User: The target is the molybdopterin synthase sulfur carrier subunit from Chloroflexota.

Target sequence: MTTVHVRLYAGLQDMIGARDIDMDLPAGATVARLREQLGQQYPVVQAFLPVLVCAVDEEYVPNEHVLREGDRVALIPPVSGGR

Starting antibody Fv, numbered sequentially along each chain: VH: EVQLVESGGGLIQPGGSLRLSCAASGLTFSRSHFSWVRQAPGKGLEWVSVILTDGSTNYADSVKGRFTISRDNSKNTLYLQMNSLRAEDTAVYYCAREPPPGISWGQGTLVTVSS VL: DIQMTQSPSSLSASVGDRVTITCQASQDGGAILNWYQQKPGKAPKLLIYDTDSLQTGVPSRFSGSGSGTDFTFTISSLQPEDIATYYCQQLNEYSRTFGQGTRLEIK

Advisor: Structures and outcomes alike are computed rather than measured, with each effect drawn from a comparison of predicted interfaces.

User: What does T to I at position 51 of VL do?

Advisor: Computed binding goes down. The edit replaces a hydroxyl with hydrocarbon in CDR-L2, but neither version has a reliable pose, so contacts cannot explain why. The starting sequence remains the working design.

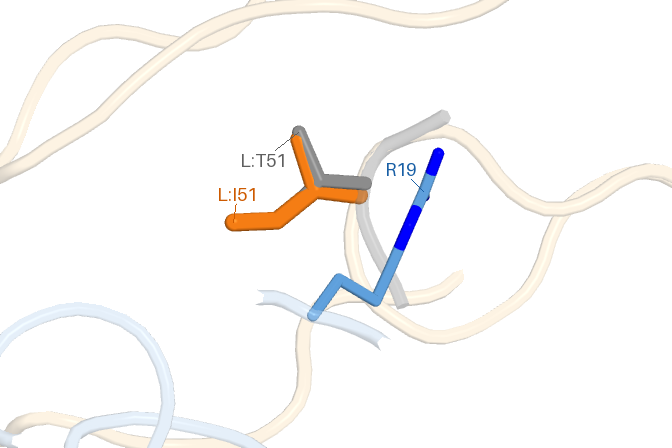
VL T to I at position 51 near target R19, with the old side chain gray, the new one orange and the target's residues blue. These views use one predicted model apiece and draw its polar contacts as dashes; a bond that most other predictions lack is treated as absent in the text.

User: What about H to W at position 33 and P to D at 101 in VH, with G to Y at 30 in VL?

Advisor: Computed binding goes up, and this mutant becomes the working design. A credible pose appears, with VH W33 against target V53 and Y60, and VL Y30 against target G11. VH D101 sits near the like charge of target E58. The added aromatic surface may outweigh that repulsion, though no edit is isolated.

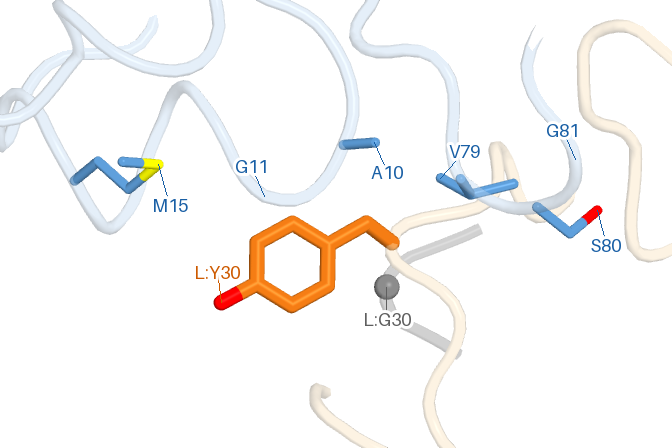
VL G to Y at position 30, with target A10, G11, M15 and V79.

User: And D to F at position 54 of VH?

Advisor: Computed binding goes down sharply, and the pose becomes uncertain. VH D54, in CDR-H2, has no consistent target contact to lose, so the contacts leave this unexplained.

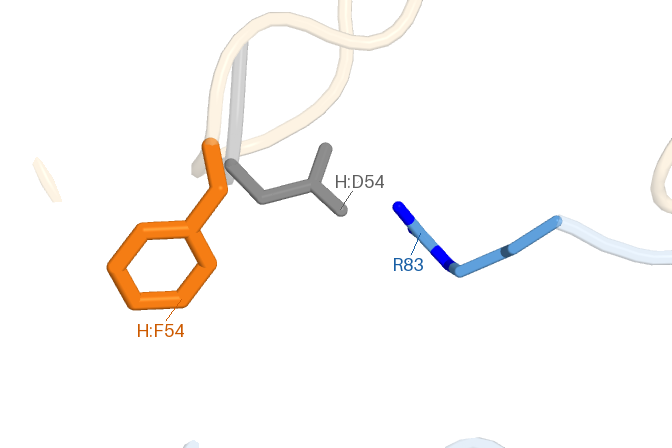
VH D to F at position 54, overlaid on the earlier pose near target R83.

User: How does P to M at position 99 of VH fare?

Advisor: It sends computed binding up and joins the working design. In CDR-H3, proline touches only target E58, whereas the longer, flexible methionine also reaches target E59 and Y60. That wider packing seems to outweigh a lost hydrogen bond between the VH E98 backbone and target Y60.

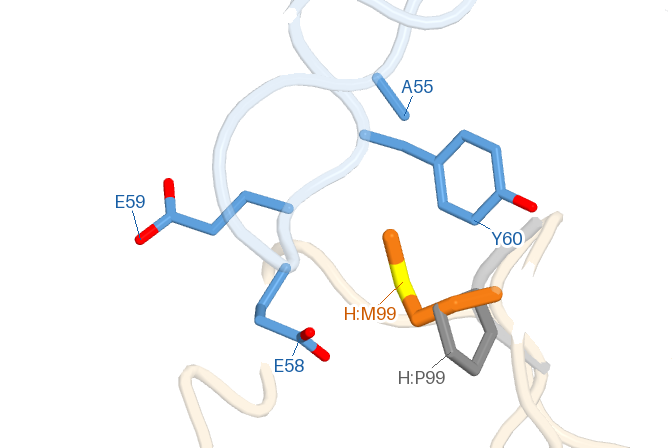
VH P to M at position 99, with target A55, E58, E59 and Y60.

User: Suppose VH takes R to A at position 97 and P to G at 100, and VL takes N to P at 92?

Advisor: Computed binding goes far down, with no dependable pose. In the working design, VH R97 forms a salt bridge with target E58 and hydrogen-bonds to its backbone, VH P100 nestles against target Y9, A55, Y60 and I76, and VL N92 touches target V79. Removing the charge or the ring could be costly, but their shares are unknown.

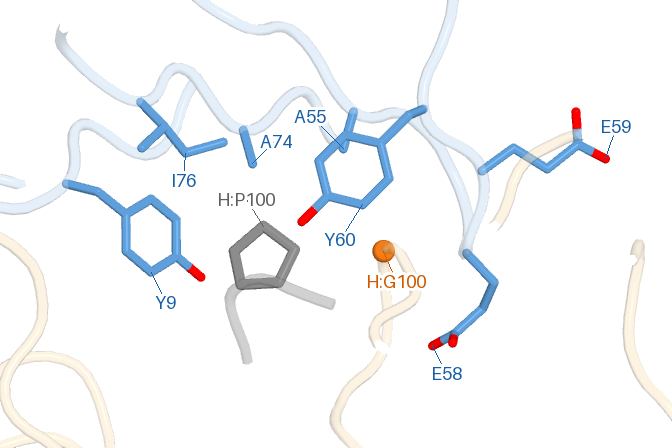
VH P to G at position 100, overlaid on the earlier pose with target Y9, A55, Y60 and I76.

User: What about P to Y at position 100 of VH, with Y to N at 30 and N to W at 92 in VL?

Advisor: Down goes computed binding, by a large margin. VH Y100 keeps proline's partners, adding target A74 and a backbone hydrogen bond to target Y60. VL position 30 trades its packing, currently on target F48, for a hydrogen bond to the target G11 backbone, and VL position 92 shifts from target V79 to R83. These contacts offer no clear cause.

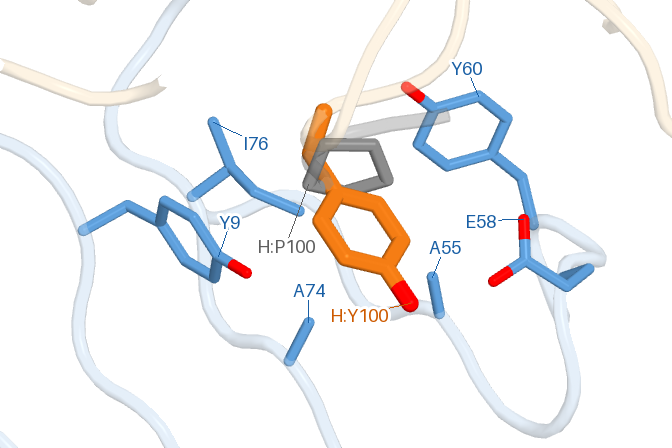
VH P to Y at position 100, with target Y9, A55, Y60, A74 and I76.

User: Does S to T at position 95 of VL matter?

Advisor: Computed binding stays about level, so the working design keeps serine. Neither residue engages the target consistently from this CDR-L3 position, which may be why the extra methyl matters little.

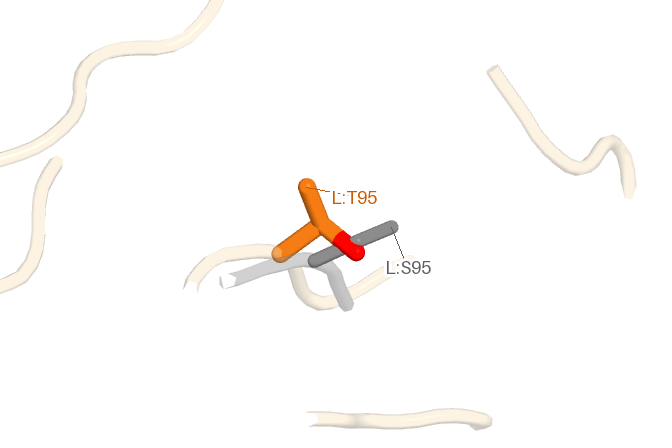
VL S to T at position 95, with no target residue close enough to draw.

User: How about W to V at position 33 and M to R at 99 in VH, plus D to F at 50 in VL?

Advisor: Computed binding goes down steeply, and no clear pose remains. The VH edits shrink the side chain on target V53 and Y60 and put a charge where methionine packs. VL D50 has a salt bridge to target R7 and hydrogen bonds to target Q13 and the A10 backbone, which a phenyl ring cannot supply. Any of the three could be responsible.

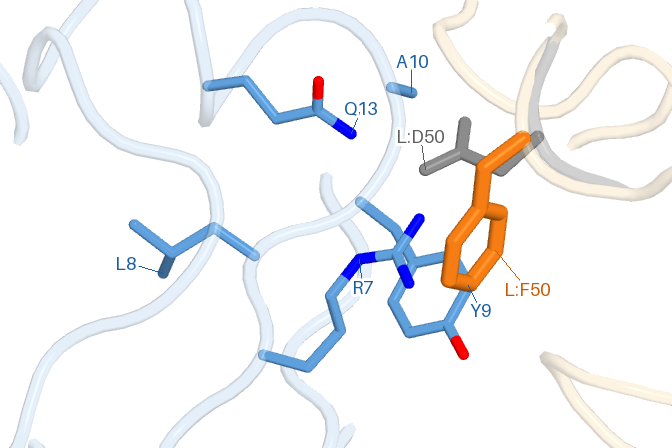
VL D to F at position 50, overlaid on the earlier pose with target R7, Y9, A10 and Q13.

User: What does P to A at position 100 of VH do alone?

Advisor: It takes computed binding far down and leaves the pose unsettled. Proline both contacts the largely hydrophobic patch of target Y9, A55, Y60 and I76 and restrains the CDR-H3 backbone. The mutants with glycine and bulky tyrosine also fare badly, albeit with other edits, so proline's particular shape probably matters.

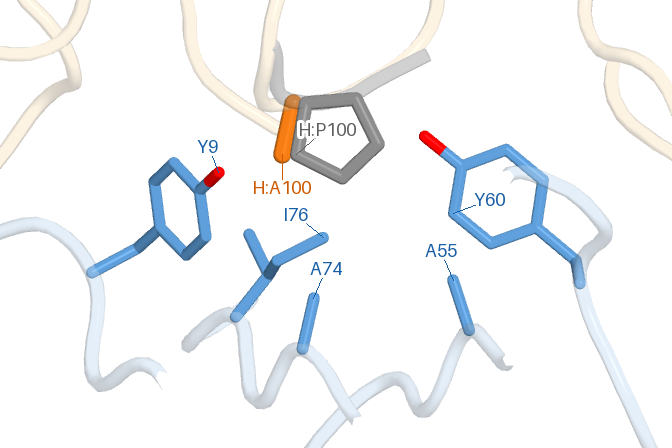
VH P to A at position 100, with target Y9, A55, Y60 and I76.

User: And R to Y at position 31 and M to I at 99 in VH, with I to F at 32 in VL?

Advisor: Computed binding goes down heavily, without a trustworthy pose. Tyrosine cannot keep the salt bridge from VH R31 to target E59. The other edits reshape VH M99, which lies along target E58 to Y60, and VL I32, which rests on target Y9. This mutant cannot separate their effects.

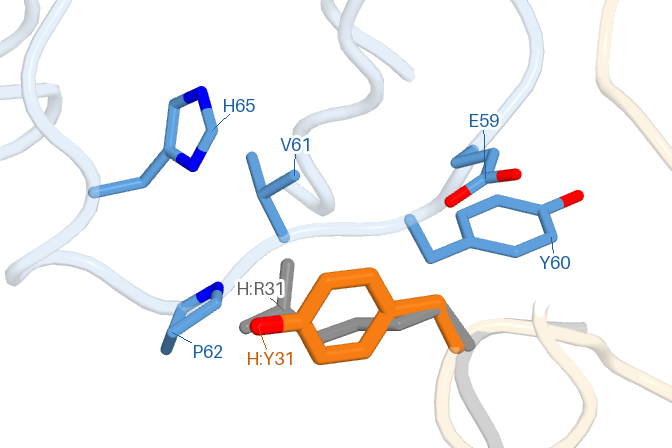
VH R to Y at position 31, with target E59, Y60, V61 and P62.

User: What if the only edit is R to Y at position 31 of VH?

Advisor: Again computed binding goes far down and the pose is uncertain, so this edit suffices for such a loss. VH R31, in CDR-H1, lies against target E59, pairs with its charge and makes a backbone-to-backbone hydrogen bond with target Y60. Its positive charge likely helps anchor the loop.

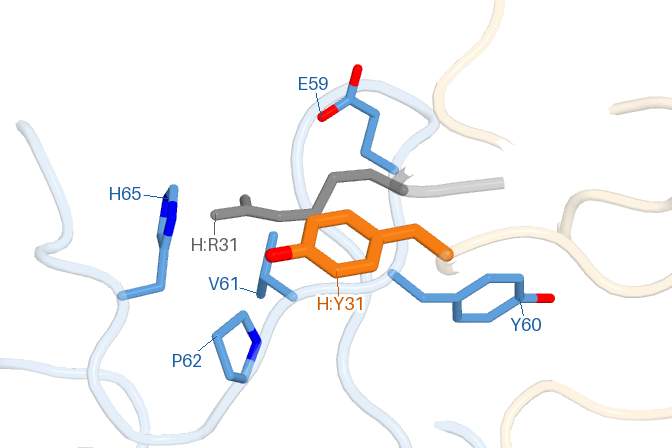
VH R to Y at position 31 alone, with target E59, Y60 and H65.

User: What happens with D to T at position 28 of VL?

Advisor: Computed binding hardly moves, and the edit is not kept. Aspartate only grazes target S80, and threonine only brushes target G81 and R83, suggesting this CDR-L1 position is peripheral.

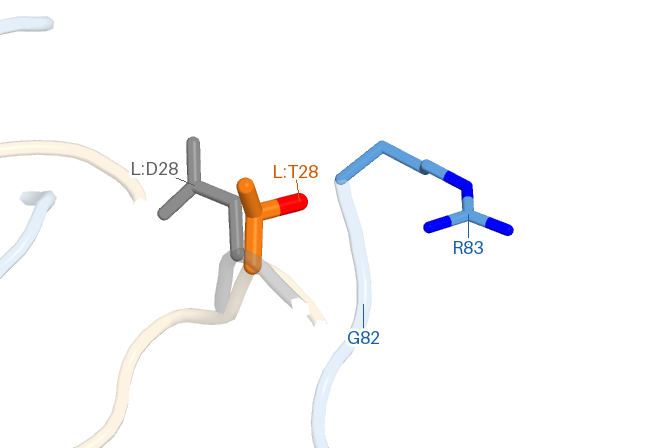
VL D to T at position 28, near target G82 and R83.

User: What about E to W at position 98 of VH, with D to L at 50 and S to E at 53 in VL?

Advisor: Computed binding goes down a long way, with no convincing pose. VH E98 has only slight contact with target Y60, but VL D50 has its polar network, and VL S53 hydrogen-bonds to target R7 and R19. Both mutants that make VL position 50 hydrophobic do poorly, hinting that aspartate matters, though neither isolates it.

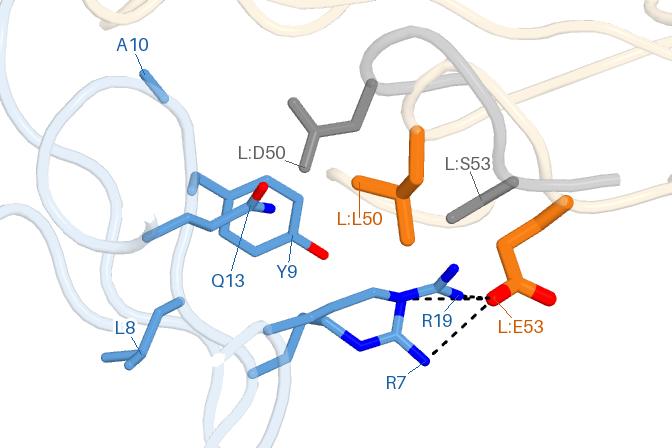
VL D to L at position 50 and S to E at 53, with target R7, A10, Q13 and R19.

User: And G to T at position 102 of VH, with N to D at 92 and S to T at 95 in VL?

Advisor: Computed binding goes up sharply, and all three enter the working design. VH T102 gains a glancing contact with target E58, VL D92 touches target V79 as asparagine does, and VL T95 still has no consistent partner. Since that last edit is neutral alone, the other two are likelier contributors, but such small contact changes do not explain the gain.

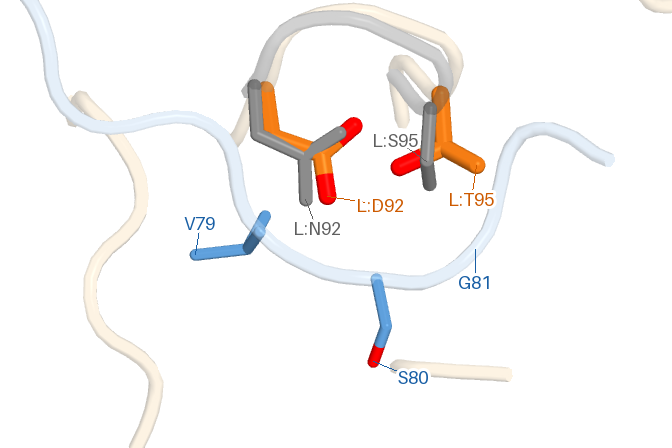
VL N to D at position 92 and S to T at 95, with target V79, S80 and G81.

User: How does S to P at position 53 of VL fare?

Advisor: Computed binding goes up, so the working design takes proline. Serine's hydrogen bond to target R7 gives way to packing on target R19. VL D50 loses its salt bridge to target R7 and hydrogen bond to target Q13, but gains packing and a backbone hydrogen bond with target R19, while VL Y49 now hydrogen-bonds to target R7. Proline may hold CDR-L2 in a shape that suits this arrangement.

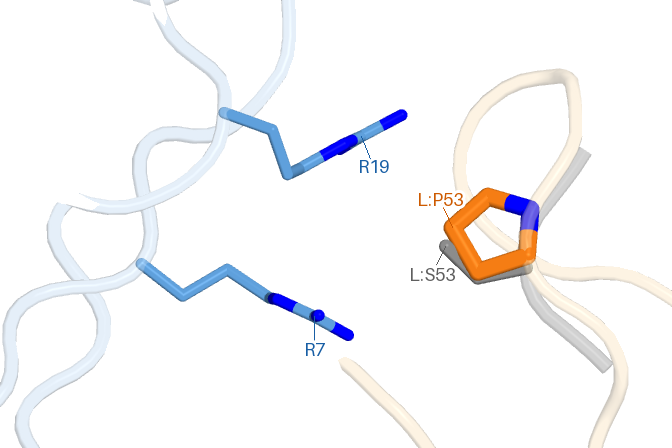
VL S to P at position 53, with target R7 and R19.

User: What about R to L at position 31, W to L at 33 and M to P at 99, all in VH?

Advisor: The mutant drives computed binding far down and has no reliable pose. It removes the charge that pairs with target E59, shrinks the side chain on target V53 and Y60, and undoes the helpful methionine edit. The losses plausibly add up along the same stretch of target.

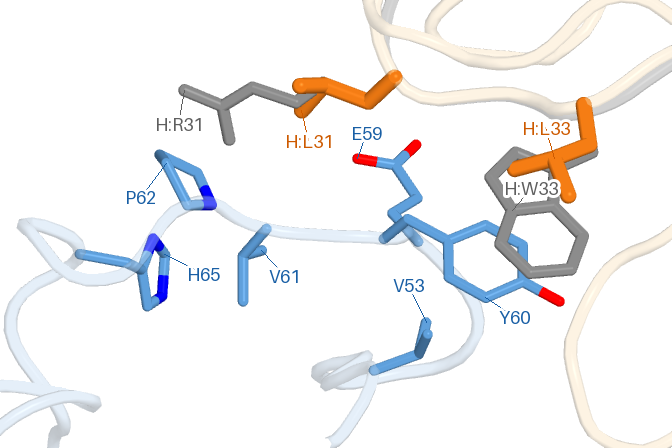
VH R to L at position 31 and W to L at 33, with target V53, E59 and Y60.

User: Which design is best overall, and what does this target want?

Advisor: The best is the working design with VH W33, M99, D101 and T102 and VL Y30, P53, D92 and T95. Its computed binding is far above the start's, with a confidently predicted interface.

Its sequence is: VH: EVQLVESGGGLIQPGGSLRLSCAASGLTFSRSWFSWVRQAPGKGLEWVSVILTDGSTNYADSVKGRFTISRDNSKNTLYLQMNSLRAEDTAVYYCAREMPDTISWGQGTLVTVSS VL: DIQMTQSPSSLSASVGDRVTITCQASQDGYAILNWYQQKPGKAPKLLIYDTDPLQTGVPSRFSGSGSGTDFTFTISSLQPEDIATYYCQQLDEYTRTFGQGTRLEIK

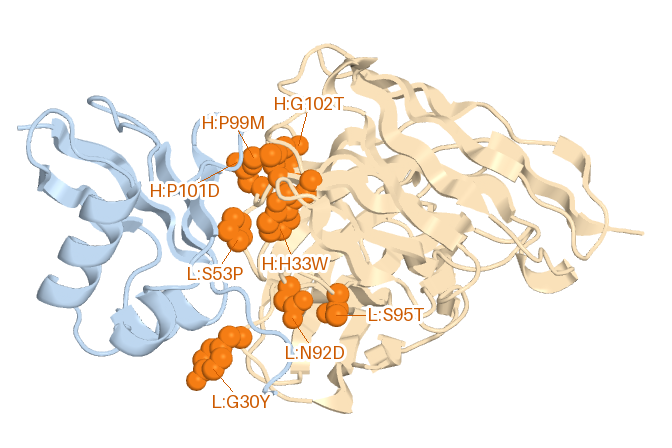
The whole final complex, with the target pale blue, the binder pale orange and side chains that differ from the start as orange spheres.

Advisor: The predictions favor a hydrophobic center with matched charges around it. Compact VH P100 meets target Y9, A55, Y60, A74 and I76, while aromatic VH W33 and long, flexible VH M99 flank target Y60. The acidic target E58 and E59 pair with arginines at VH 97 and 31, and VH T28 adds a hydrogen bond to target E59. VH D101 remains near the like charge of target E58, with no benefit shown on its own.

On the basic side, the predictions favor acidic VL D50 and D52 and rigid VL P53 around target R19, with VL Y49 hydrogen-bonding to target R7. VL D92 touches target V79 and hydrogen-bonds to target S80, and VL E93 rests on target P78.

The clearest edits to avoid, each computed alone, are alanine at VH 100, tyrosine at VH 31 and phenylalanine at VH 54, with a smaller penalty for isoleucine at VL 51 in the starting design. Shrinking VH W33, removing the charge of VH R97 or making VL D50 hydrophobic also looks unfavorable, though that evidence comes only from combined edits.